A tryptophan on a strand of the target, a bacterial virulence factor domain-containing protein, lies within a binding site that spans helices, neighbouring strands and an arginine-bearing loop. The binder is a nanobody (VHH) whose CDR3 loop rests against this tryptophan.

Target sequence: MKLTVIKWRDIPTQVMIKKSRREVEKLQLDNRFMEAVDSAATLGDSTDADAYLTDWHNEVTEIADGDLKEPVETKAAELEAAFTDEVLLSYVNNAGYKP

Starting nanobody: QVQLQESGGGLVQAGGSLRLSCTTSGRTYSINVSSWFRQAPGEEREFVGAIFSLDGTTYYADSVKGRFTISRDNAKNTFYLQMNSLKTEDTAVYYCAASLTTEYDDEAYYQYWGQGTQVTVSS

Modelled complex:
């Protein structure tokens, strides 16, 4: 089954696990991630709407079949913990890219 | 984040026309794809059509090609579904949806959804 992290540049915003067309579990990360995307886009001089939209993408990883809810919650918790407010600010100050 | 609201549903006779509207609010600049889905009673929700924000490219399900047209009015943060030559099999609840990414025909990739509007096509 597929684990997907929805990102703008290097900033994650949502985690999804899809086993089949009907077996999907999704979890939105805390709103501070979307706020960071907005800040990074503004500070990075992304005045071109086309550039902003183009930098959204899906990061896909194949994982072993199993339950959907626990792995999606685990991945979301890992991302929340890894992206402290200080870490997230460093991405914002690097135009949304990992410093 | 993004809120969507459908309007324009109702009862229409077969062969008739109807236009649905979807008004968007919030982070509307973040939307890559705006789309319509529909669900008839007892059936799975199915893709109807999509419009891309970047270049305005449209895609349609085979069942509606040539009869349905998606358009948008960015000044009003609204996109539309013009439905012509309506058939009784077009009877469904119609949902508008928005995606941050470019996957357009799979509902799993849509983060934001409207409440749905009923379209009933009578013979």
């Amino acid at each position: 089954m597929k684990l997907t992290v929805i990102k703008w540049r290097d900033i994650p915003t949502q985690v999804m696990i899809k086993k089949s067309r009907r077996e999907v579990e999704k979890l939105q990360l805390d709103n501070r991630f979307m706020e960071a995307v907005d800040s990074a886009a503004t500070l990075g001089d992304s005045t071109d709407a086309d550039a902003y939209l183009t930098d959204w993408h899906n990061e896909v990883t194949e994982i072993a079949d199993g339950d959907l809810k626990e792995p999606v919650e685990t991945k979301a918790a890992e991302l929340e913990a890894a992206f402290t407010d200080e870490v997230l600010l460093s991405y914002v100050n690097n135009a949304g890219y990992k410093p | 984040q993004v809120q969507l609201q459908e309007s324009g549903g109702g009862l229409v006779q077969a062969g008739g026309s109807l236009r649905l509207s979807c008004t968007t609010s919030g982070r509307t600049y973040s939307i890559n794809v705006s789309s319509w889905f529909r669900q008839a009673p007892g059936e799975e929700r199915e893709f109807v059509g999509a419009i891309f924000s970047l270049d305005g490219t449209t895609y349609y399900a085979d069942s509606v090609k040539g009869r349905f047209t998606i358009s948008r009015d960015n000044a009003k943060n609204t996109f539309y579904l013009q439905m012509n030559s309506l058939k009784t099999e077009d009877t469904a609840v119609y949902y508008c949806a928005a995606s941050l990414t470019t996957e357009y025909d799979d509902e799993a990739y849509y983060q934001y959804w409207g409440q749905g509007t009923q379209v009933t096509v009578s013979s």

All structures and outcomes here are computed, not measured. Residues are numbered sequentially along each chain, with no antibody numbering scheme. Each trial makes replacements in the best nanobody so far, called the reference.

## Trial 1: L54->F + D106->T

In the starting nanobody, L54 in CDR2 rests against target D50, and D106 in CDR3 forms a salt bridge with target K18. The variant scores far below the start and is dropped. It has no reliable pose from which to read contacts. Threonine cannot supply the charge that paired with K18, a plausible cost, but the bulkier phenylalanine may also contribute.

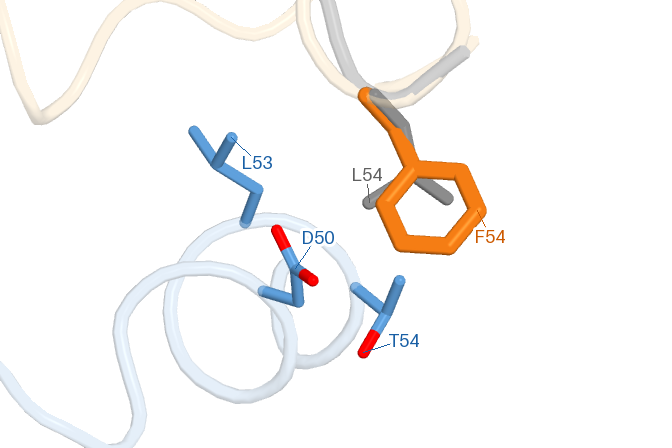
L54->F beside target D50, L53 and T54, with the old side chain in gray, the new one in orange and target residues in blue. The close-ups each come from a single predicted structure, whose polar contacts are dashed; only those that persist from model to model count as bonds in the text.

## Trial 2: L100->F + A108->D

Both positions are in CDR3. L100 touches the target's tryptophan, W56, while A108 touches target V24 and hydrogen-bonds through its backbone to K26. The pair is predicted to bind better and becomes the reference.

F100 keeps W56 and also reaches target M34. D108 retains alanine's contacts, adding a salt bridge to target K18 and a hydrogen bond to the backbone of R22, while binder E107 now pairs with R22. A larger ring on a nonpolar patch and an acid among basic residues both make chemical sense, though this trial cannot divide the credit.

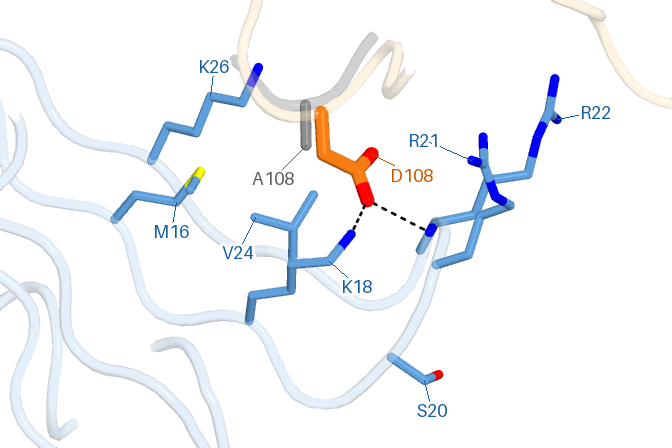
A108->D among target K18, R22, V24 and K26.

## Trial 3: S34->M

Binder S34, in CDR1, has no lasting contact with the target. With methionine here, the design scores far below the reference. The new side chain finds no partner either, and contacts shift elsewhere: binder S30 loses a hydrogen bond to target Y52, and binder T101 leaves target H57 and N58 for I6. The longer side chain may crowd the nanobody's own loops, disturbing the interface indirectly.

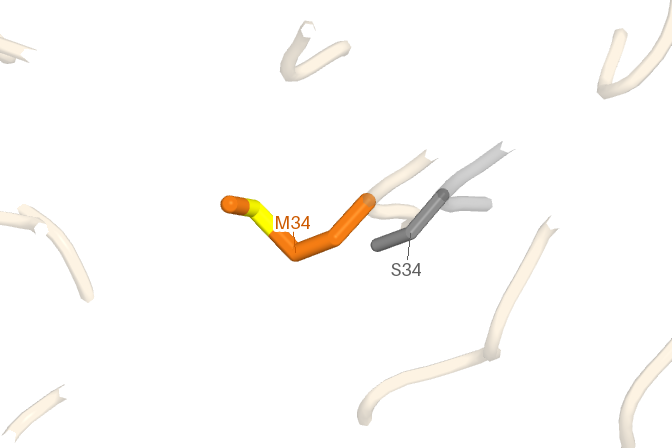
S34->M, with no target residue near enough to be drawn.

## Trial 4: E103->D + D108->A

In CDR3, E103 only grazes target N58, whereas D108 engages target K18, R22, V24 and K26. Predicted binding is worse, so the reference stands. D103 gains a hydrogen bond to N58, but A108 keeps only the contact with V24. The likeliest reading is that the new bond does not repay the loss of the acid at 108, although shortening residue 103 could carry its own cost.

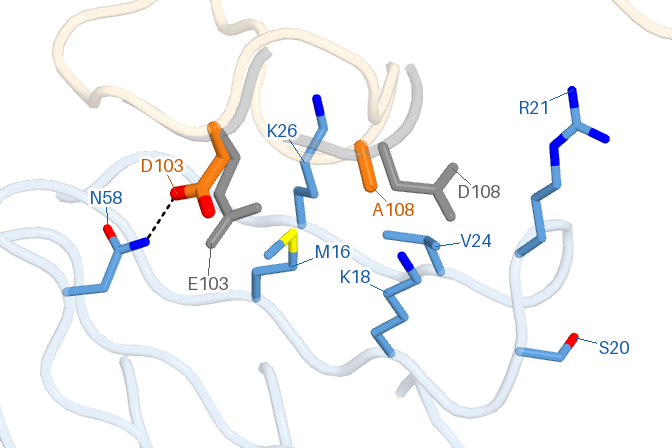
E103->D + D108->A, with target K18, V24, K26 and N58.

## Trial 5: T101->Y

T101 in CDR3 lies against target H57 and N58 and hydrogen-bonds to the latter. The replacement scores far below the reference. Tyrosine touches target I6 instead, and CDR1 loses contacts with the target's helices. Its ring is probably too large to sit where the short, polar threonine does.

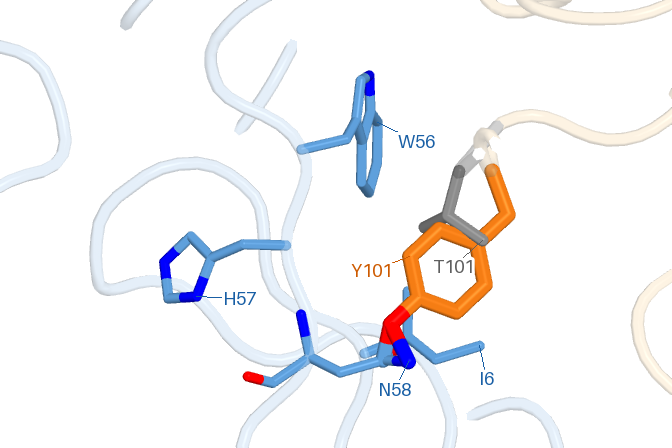
T101->Y near target I6, W56, H57 and N58.

## Trial 6: S30->W + T102->R

S30 in CDR1 touches and hydrogen-bonds to target Y52, while T102 in CDR3 has no stable partner. This variant scores above the reference, and both replacements are carried forward.

W30 nestles among target W8, M34, V37, A41, Y52 and W56 and hydrogen-bonds to D38. Tryptophan suits such a pocket because its broad ring covers nonpolar surface while its NH can donate to a carboxylate. R102 merely brushes target T54. The contacts therefore point to W30, though the two replacements are not tested separately.

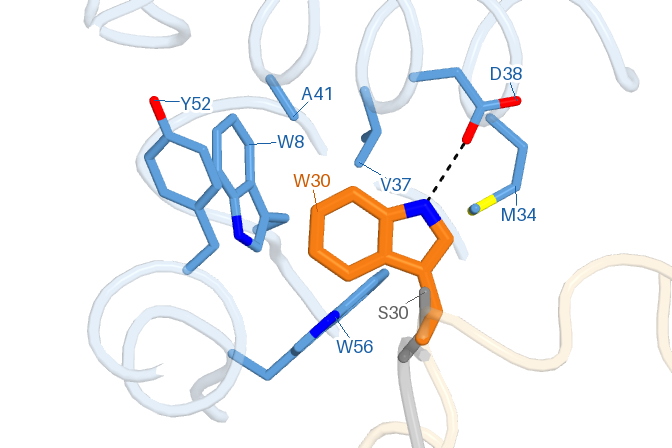
S30->W surrounded by target W8, M34, V37, D38, A41, Y52 and W56.

## Trial 7: D108->K

This replacement reverses the charge of the CDR3 aspartate that pairs with target K18 and also contacts R22, V24 and K26. The design is predicted to bind far worse and cannot be placed on the target with confidence. Repulsion from K18, R22 and K26 is the likely cause. That fits the series at this position, in which designs fare best with aspartate, less well with neutral alanine and poorly with lysine.

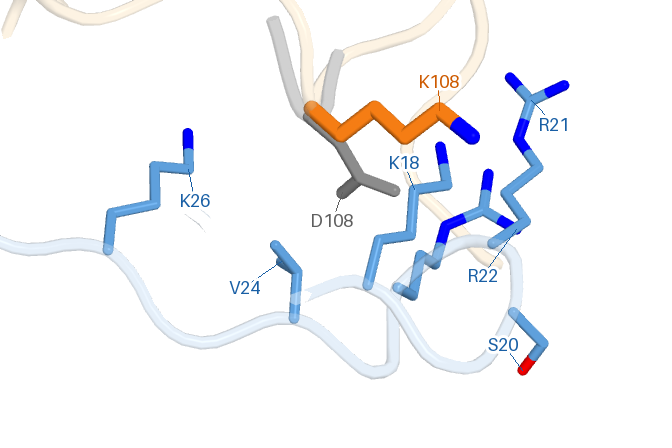
D108->K laid onto the earlier design's pose, near target K18, R22, V24 and K26.

## Trial 8: N32->Y + S53->W

N32 in CDR1 touches target L53 and hydrogen-bonds to its backbone, and binder S53 in CDR2 just skims the same leucine. Together the replacements score far below the reference. No dependable pose emerges. Two large rings may not fit where small polar residues approach the target helix, but either alone could be responsible.

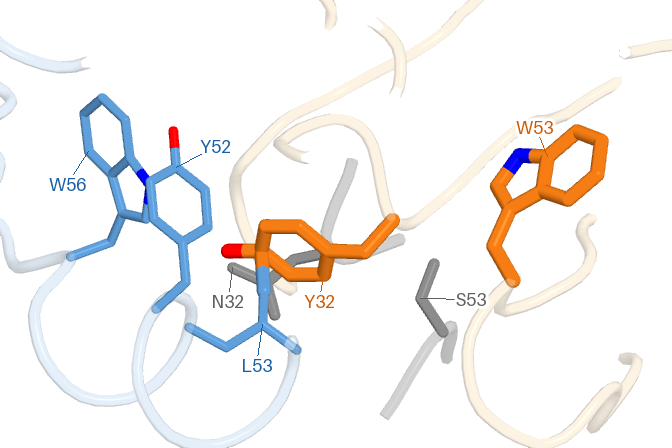
N32->Y + S53->W beside target Y52, L53 and W56.

## Trial 9: N32->Y

Here only binder N32 changes, the residue bonded to the backbone of target L53. Predicted binding is again far worse. Y32 still touches L53, but the hydrogen bond is gone. Tyrosine is thus enough to cause a large drop without the tryptophan at 53, probably because asparagine's short amide meets the backbone at a distance the long ring cannot match.

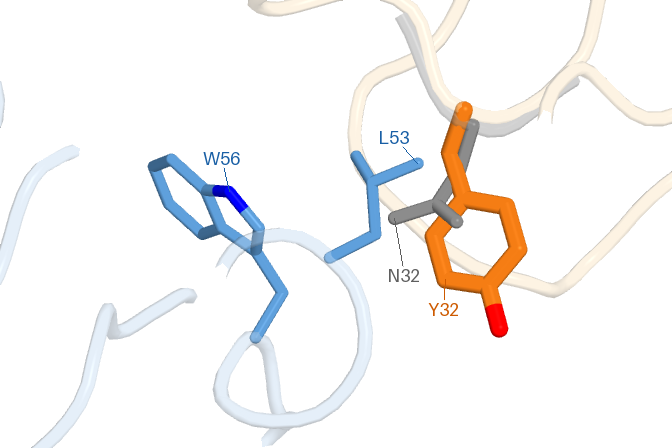
N32->Y beside target L53 and W56.

## Trial 10: L54->K

Lysine replaces the CDR2 leucine that leans on target D50. The variant scores about the same as the reference, which keeps its leucine. K54 touches target D50 and T54 but forms no salt bridge. Placing opposite charges close together does not guarantee a gain, perhaps because water already satisfies both here.

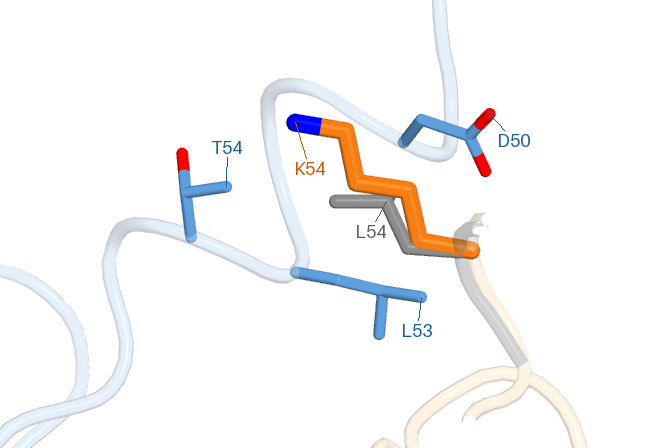
L54->K near target D50, L53 and T54.

## Trial 11: Y104->G

Y104 sits in CDR3 without a persistent target contact. Removing its side chain gives a design that is predicted to bind better and becomes the reference.

G104 has no steady contact either, so local interactions do not explain the gain. Elsewhere, binder T101 moves from target I6 to W56 and H57, and binder Q1 reaches target M34. Glycine permits backbone angles that other residues resist, which may let the loop settle more comfortably.

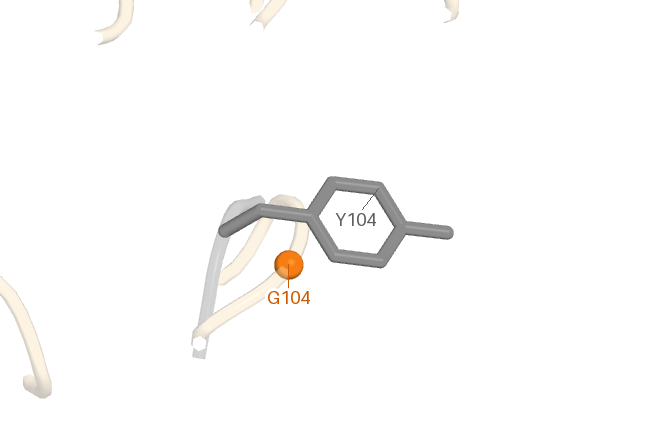
Y104->G, with no target residue within drawing distance.

## Trial 12: R27->W + F100->W

R27 in CDR1 forms a salt bridge with target D38, hydrogen-bonds to N31 and touches M34. F100 in CDR3 lies against target M34 and W56. The double replacement scores far below the reference.

W27 holds none of arginine's contacts, whereas W100 keeps both of phenylalanine's partners and adds target T13. Loss of the arginine's polar links is the more apparent explanation, but extra bulk at 100 cannot be cleared of blame.

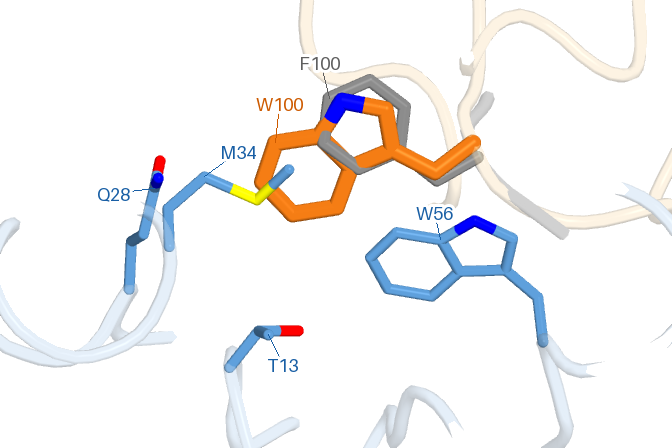
F100->W among target T13, Q28, M34 and W56.

## Trial 13: Y109->W

Y109 in CDR3 covers M16 and K18 on a target strand. Tryptophan is predicted to bind worse. It keeps M16 but trades K18 for target T4 and N58, and binder T101 loses target W56 and H57. The larger ring seems to find its new partners at the expense of the rest of the loop.

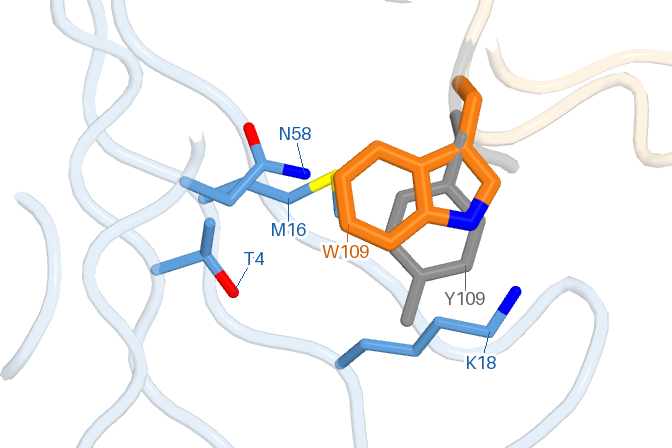
Y109->W with target T4, M16, K18 and N58.

## Trial 14: N32->E + L54->Y

Binder N32 bonds to the backbone of target L53, and binder L54 contacts target D50. This combination scores far below the reference, and its position on the target is uncertain. Charged glutamate cannot donate a hydrogen bond as asparagine can, so it may forfeit the same bond that Y32 loses. The ring at 54 may also hurt, since aromatics there appear only alongside other replacements.

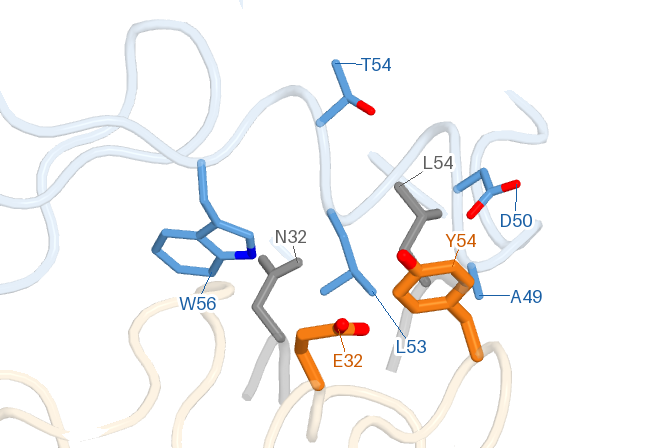
N32->E + L54->Y near target D50, L53, T54 and W56.

## Trial 15: Y110->W + Q111->T

In CDR3, Y110 hydrogen-bonds through its backbone to target K26, and Q111 lies against target I6 and Q14. The result is far worse predicted binding. W110 preserves the backbone bond and adds nothing, while T111 gives up both partners and scarcely reaches target Q28. Binder T101 and Y109 also lose contacts. Threonine may be too short, or tryptophan may displace the loop.

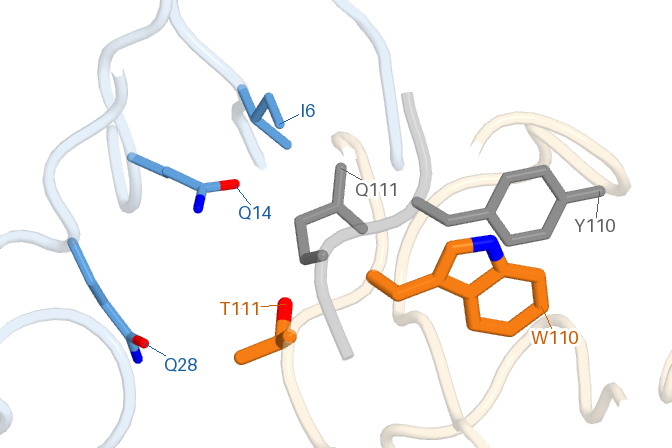
Y110->W + Q111->T with target I6, Q14 and Q28.

## Trial 16: W30->Q + Y112->Q

W30 in CDR1 fills the pocket lined by target W8, V37, A41, Y52 and W56 and bonds to D38. Y112 in CDR3 hydrogen-bonds to target Q28. With glutamine at both positions, the design scores far below the reference. Q30 touches only Y52, and Q112 has no lasting partner. This supports the value of filling the pocket, though the lost bond to Q28 may share the cost.

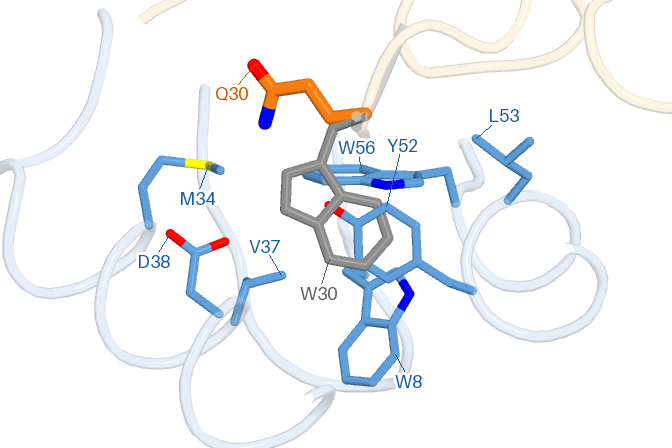
W30->Q among target W8, V37, D38, Y52 and W56.

## The resulting design

The best design is the reference from trial 11, carrying S30->W + L100->F + T102->R + Y104->G + A108->D. It is predicted to bind far better than the start, and its interface is modelled with confidence.

Final sequence: QVQLQESGGGLVQAGGSLRLSCTTSGRTYWINVSSWFRQAPGEEREFVGAIFSLDGTTYYADSVKGRFTISRDNAKNTFYLQMNSLKTEDTAVYYCAASFTREGDDEDYYQYWGQGTQVTVSS

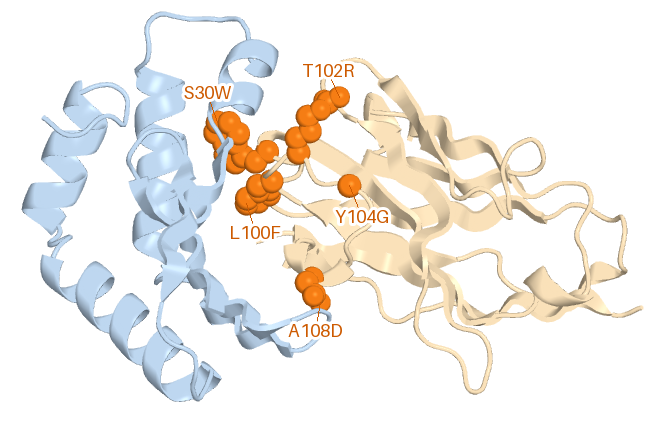
The whole final complex, with the target in pale blue, the binder in pale orange and side chains that differ from the start as orange spheres.

## What this target wants

Around target W56, the predictions favor aromatic binder residues: tryptophan at 30 to fill the pocket and phenylalanine at 100 to span target M34 and W56. They also favor matched charges, with binder acids at 106, 107 and 108 facing target K18 and R22, and arginine at 27 facing target D38.

Close fit appears to matter elsewhere. The favored binder keeps the short polar N32 and T101, holds Y109, Q111 and Y112 against the target's strands, and has glycine at 104. Position 54 accepts leucine or lysine about equally.

The predictions argue against a positive charge at binder position 108 and against added bulk at 32, 34, 101 or 109. A larger side chain seems to pay only where the target has room for it, and residues that make no steady target contact can still change the outcome.